Designing a nanobody against a Xanthomonadales methyltransferase domain protein

The target was a methyltransferase type 11 domain-containing protein from Xanthomonadales.

Target sequence: MHAPIGDVFNLAEIENLLALEWSWVSNAPLTVPAGPAISLAPARWPAMPMHSSHQSVIRLHLAGDGLGGDLNCSMSALPLETDGVQLIVVRHLFDVLGPHEELESELMRVLAPGGVLCLFGFNPASTWRLWWLQHALHGMPMPRWNSPAQTRRRLAALDAVQSQHGYLGGSWPSSSAMDARGNGQRWHGAWSLVARKQRIAARAVDSHLRRKRVELAPGLARLSSRRAGM

Starting nanobody, numbered sequentially along the chain: EVQLVESGGGLVQPGGSLRLSCAASGRTFSIEYIGWFRQAPGQEREFVALIDWFDGGTDYSDSAKGRFTISRDNAKNTVYLQMNSLKPEDTGVYFCAAFSPGVVPKLYWGQGTQVTVSS

Computed backbone of the complex, before any changes:
């Protein structure tokens, strides 16, 4: 027995999307500092894409009213230190929860300055809405729709900067392989969002000497959103 | 706010061609894309093709690629679906749909036009 929304992620069409997202993250020119990472998903999923062979990954998924997996915790109080994580990948979790201010705040708290947050969601502006409606008529739940613009605004209020988003998944769910190198169009089935946590030096909290070791990657502006529009 | 009227359906033999039209009226400047969907008897509606209302970018289902072409005539606010090499599996009601993303995203549907491919 498993949760109803979890069952949608076992459909071949959705598994193909998840594989495409995996390929997208693996090929994105992200500059991620070495250190711990968090992977969040609606259910227990395979390990997140490898951006660094030296990152230790904490895998979390929904468990009752909180999170389970490598840790068991409340969404409002992650048992992780402030600024302790260099990469957070969230795959479709907010499509199940909807916007979740407490969890978003906690994720941004544990993310280190200059660290990377990468999110995936189903696109509310996509042609996939008919496909979702058809499945909902057969008892499958609808996603809690979140747009990348709304998500960007919420994260900006939590010190996320340099955010960019793109699209993937094609115009209709398909059990056939999809080209991971393809150009994302704004009507495609899923979106990606990449952002960074603001560096402390931009707030004049400390001398620049200590903060010079927190790199601002020169290629941050070349993140996935420049490729997603192709 | 947006009204769509399909036309051009009919009976055709396998291997034949048809051209469907979707005339848009009303608040057409709010449309971001128009697409074609089809529904065979006893089946759910499925995506066929779409076109970006303003820049003309297109996308096709796997079953439509290479056989169908979507196009538009901006002067007439009309989108066309040229269907070539038709197969019995293409039989169904073809619906035009327009997507308006607005504050509350909306999907507007036409009434549909019947396409029957049989020998």

Every structure and outcome here was computed, and none was measured in a laboratory.

The first mutant combined Y33->K in CDR1 with G57->H in CDR2. The starting nanobody could not be placed reliably on the target, so neither old residue had known contacts. The predicted effect on binding was detrimental. The placement stayed uncertain, leaving no contacts to explain the result, and the starting design remained the parent.

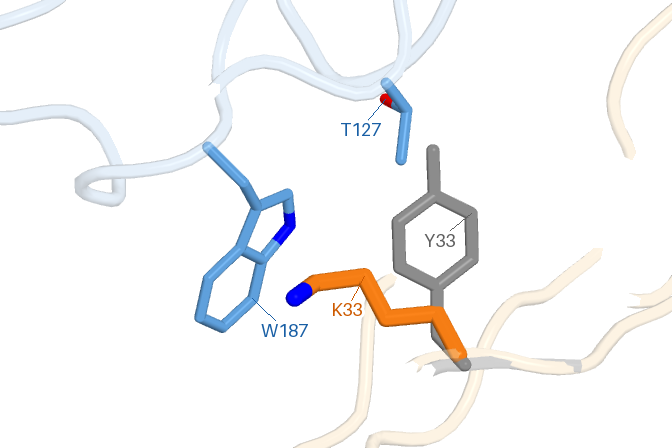
Y33->K near target T127 and W187, with the old binder laid onto the new pose, the old side chain gray, the new one orange and target residues blue. Here and below, any dashes link polar atoms that lie close in one sampled model; a bond that most other predictions lack is treated as absent in the text.

Next came L50->I in CDR2 and P105->A in CDR3, again with no established contacts. With these swapped in, the nanobody ended up a stronger predicted binder and became the parent. It now had a credible pose, with I50 against target T127 and A105 grazing target R129. Removing proline may have freed the loop backbone, but neither change was tested alone.

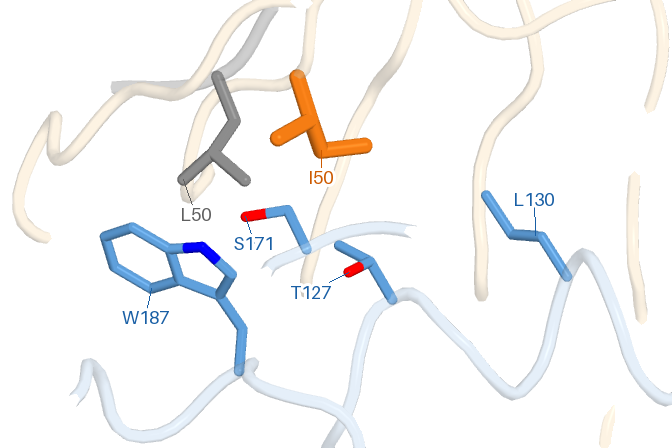
L50->I among target T127, L130, S171 and W187.

Y33->E was paired with L107->W in CDR3. Y33 had hydrogen-bonded to the backbone of target A125 and rested on target W187, while L107 brushed target L130. The mutant's predicted affinity decreased sharply. It lost its defined pose, perhaps because glutamate could not replace the aromatic ring or tryptophan was too bulky.

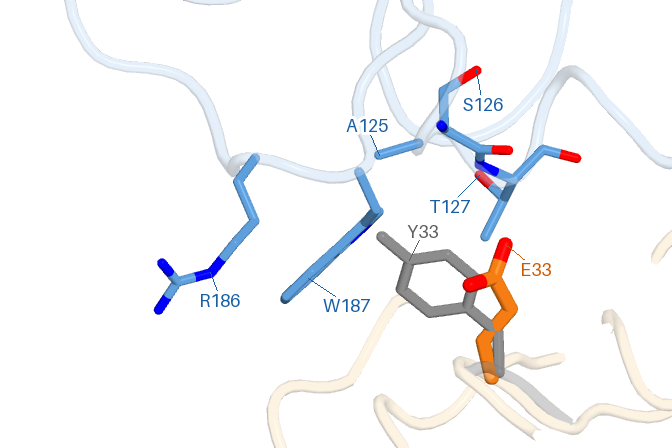
Y33->E, laid onto the parent's pose, near target A125, T127 and W187.

E32->D shortened a CDR1 side chain that had no lasting target contact. The computed effect on binding was about neutral, and the parent stayed. D32 lay against target R186 and formed a salt bridge with it. A new ion pair need not help, since both charges must give up some water.

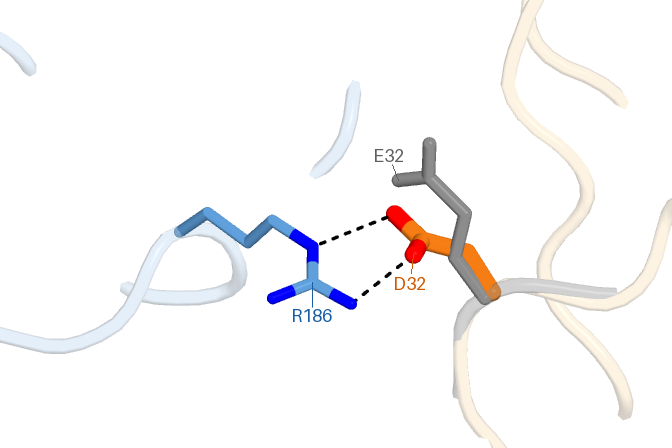
E32->D beside target R186, with the old binder laid onto the new pose.

V104->D altered a CDR3 residue that also lacked a steady partner. The swap gave a stronger binder in the prediction and was carried forward. D104 made no persistent contact either, so the contacts did not explain the gain.

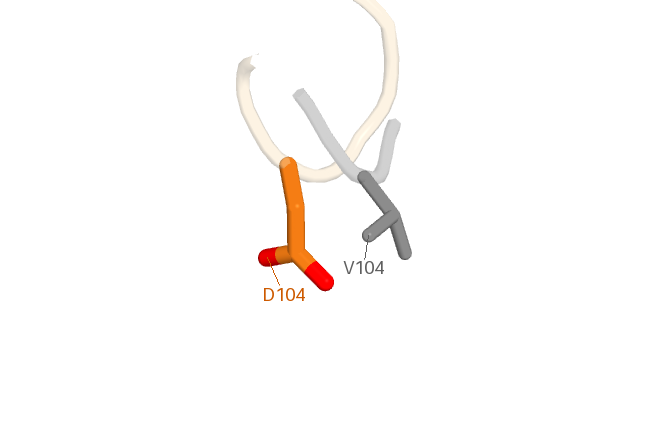
V104->D, with the old binder laid onto the new pose and no target residue close enough to draw.

E32->D returned alongside Y33->R. In this parent, E32 had no steady partner and Y33 leaned on target W187. Predicted affinity decreased, and both changes were dropped. The mutant could not be placed with confidence. Because E32->D had been neutral earlier, arginine was the likelier cause in this background.

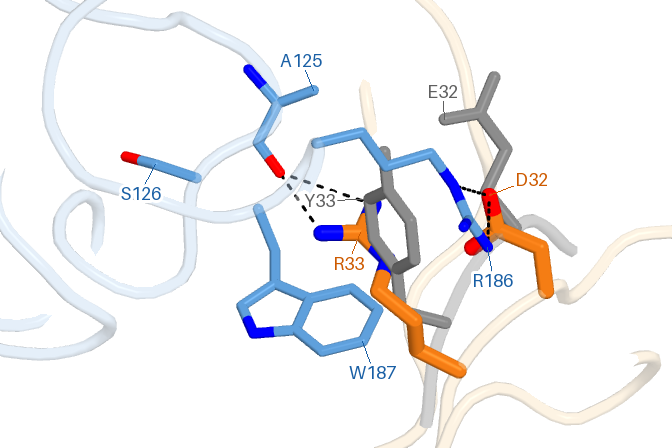
Y33->R and E32->D near target A125, R186 and W187.

E32->D was then combined with L107->F. E32 still had no regular contact, and L107 only skimmed target R129. The modelled effect on binding was favorable, making this mutant the parent. D32 made a salt bridge and a backbone hydrogen bond with target R186, F107 settled against R129, and binder Y33 gained a hydrogen bond to the backbone of target T127. The flat ring may have suited the arginine, although the two changes could have cooperated.

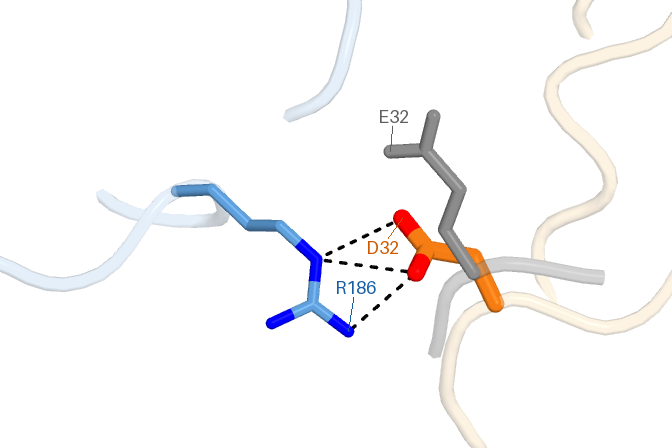
E32->D next to target R186.

F107->M replaced the ring lying against target R129 with a flexible chain. With methionine swapped in, the nanobody ended up a weaker predicted binder, so F107 stayed. M107 held no stable contact, suggesting that this position needed shape as well as hydrophobicity.

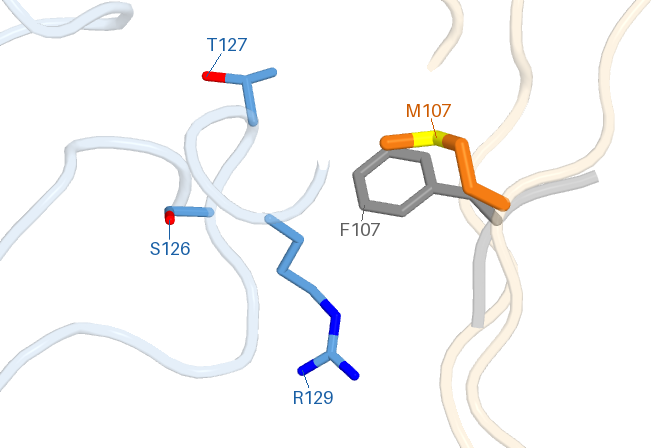
F107->M near target S126, T127 and R129.

Y33->R was next joined by F99->I in CDR3. Y33 had hydrogen-bonded to the target backbone at A125 and T127 and pressed against T127 and W187, while F99 rested on A125. Computed affinity increased, and both changes were kept. R33 retained the A125 bond and W187 contact, despite the nearby positive charge of target R186, and I99 just reached T127.

Elsewhere, binder D62 gained a hydrogen bond to target S174, binder V103 paired its backbone with that of A125, and binder D104 formed a salt bridge with target R129. The binder lost D32's backbone bond to R186, along with the packing of F37 on target T127 and R45 on target L130. Since Y33->R had fared badly before, its value probably depended on its surroundings, perhaps I99 or F107.

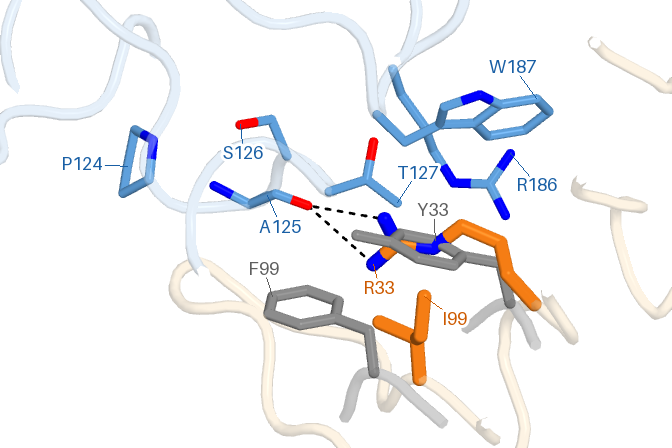
Y33->R and F99->I near target A125, T127, R186 and W187.

V103->A and D104->E changed the residues holding the backbone of target A125 and the charge of target R129. Their predicted effect on binding was roughly neutral, and the parent was retained. Both interactions survived, E104 also lay along R129, and binder A105 gained a backbone hydrogen bond to it. Preserving the backbone and the negative charge apparently sufficed.

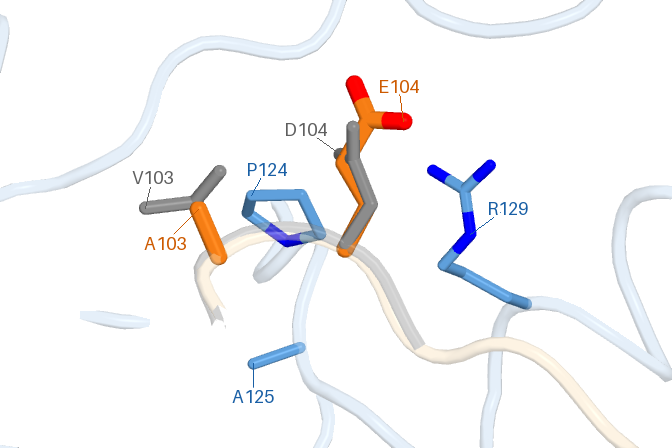
D104->E and V103->A near target P124, A125 and R129.

Another mutant carried S100->I with V103->A. S100, in CDR3, had no consistent target contact, while V103 made its backbone bond to target A125. Swapping these in left a weaker binder in the model, and neither was kept. A103 preserved the bond and I100 found no partner, so the contacts offered no explanation. Isoleucine may have disturbed the loop, but it was not tested alone.

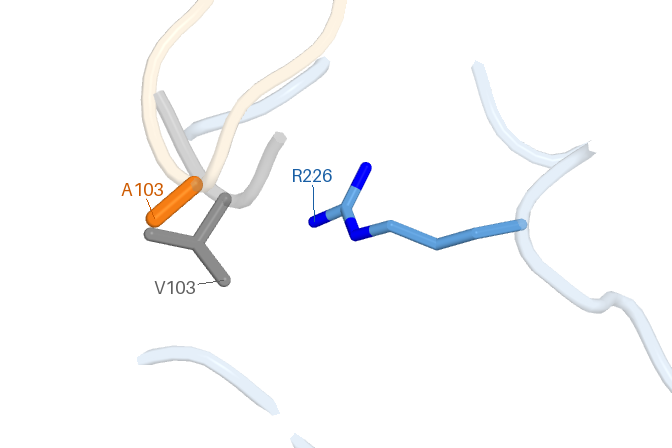
V103->A with target R226.

D32->E and D104->Q altered the aspartates that formed salt bridges with target R186 and R129, respectively. The mutant's expected affinity decreased, and the aspartates stayed. E32 kept its bridge and lay against R186, whereas Q104 touched R129 and hydrogen-bonded to it without an ion pair. Losing the charge at 104 was a plausible cause, though the longer residue at 32 may have contributed.

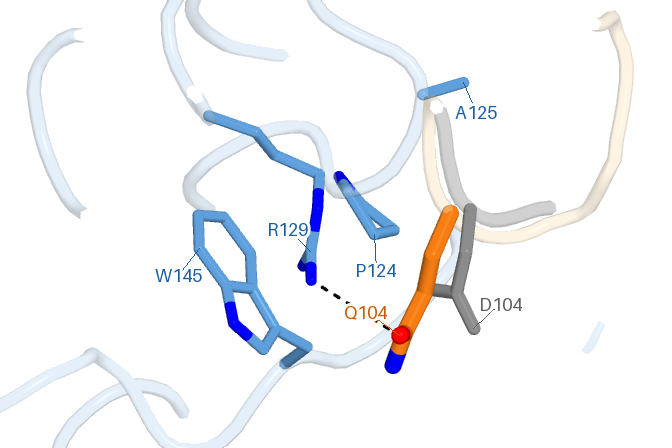
D104->Q near target P124, A125, R129 and W145.

R33->H came with D59->V in CDR2. R33 had engaged target A125 and W187, and D59 had hydrogen-bonded to target S171 and H188. The predicted effect on binding was strongly detrimental. No dependable pose remained. Valine could not make aspartate's side-chain hydrogen bonds, and histidine lacked arginine's reach, so either might have been responsible.

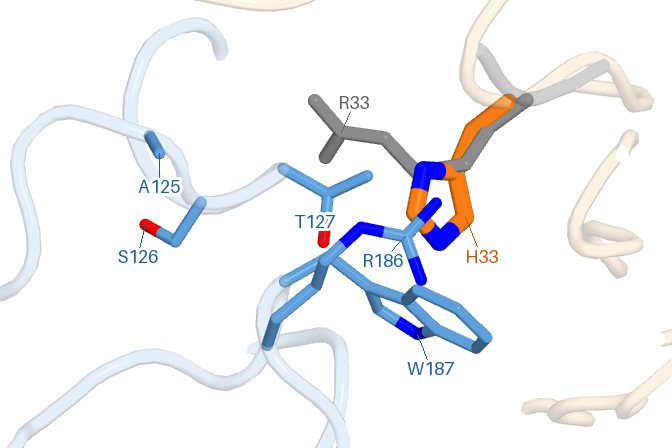
R33->H, laid onto the parent's pose, near target A125, R186 and W187.

R33->K and I50->A changed residues that both rested on target W187, with R33 also bonding to the backbone of target A125. With this pair in place, the nanobody ended up a much weaker predicted binder. Its position on the target became uncertain, possibly because the smaller side chains left W187 poorly covered.

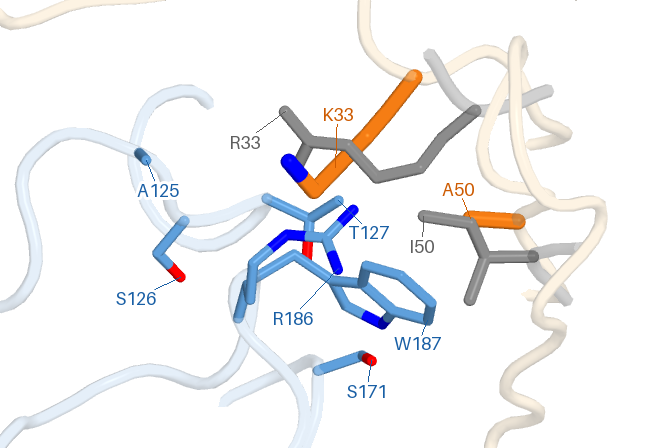
R33->K and I50->A near target A125, S171, R186 and W187.

The best design was therefore the parent established by Y33->R and F99->I, which also carried E32->D, L50->I, V104->D, P105->A and L107->F. It was predicted to bind far better than the start, with a confidently modelled interface.

Final sequence: EVQLVESGGGLVQPGGSLRLSCAASGRTFSIDRIGWFRQAPGQEREFVAIIDWFDGGTDYSDSAKGRFTISRDNAKNTVYLQMNSLKPEDTGVYFCAAISPGVDAKFYWGQGTQVTVSS

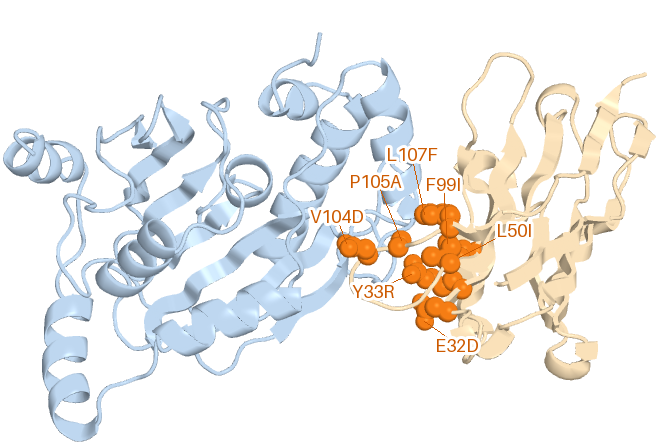
The final complex, with the target pale blue, the binder pale orange and side chains that differ from the start as orange spheres.

Overall, the predictions favored acidic binder residues facing the target's arginines: D32 and D52 at R186, and D104 at R129. They favored covering target W187 with binder I50 and R33, the latter in the company of I99 and F107. In CDR3, V103 and A105 paired backbones with target A125 and P124, while F107 ended up against target T127.

Unchanged binder residues supplied the rest. Aromatic F37, F47 and W109 covered the target patch around L130 and W172. D59 hydrogen-bonded to target S171 and H188, D62 to target S174 and S176, and E44 and R45 to target H138 and Q134.

The predictions disfavored methionine at binder position 107. They also disfavored mutants with lysine, glutamate or histidine at 33, alanine at 50, histidine at 57, valine at 59, isoleucine at 100, glutamine at 104 or tryptophan at 107, although each of those came with a second change.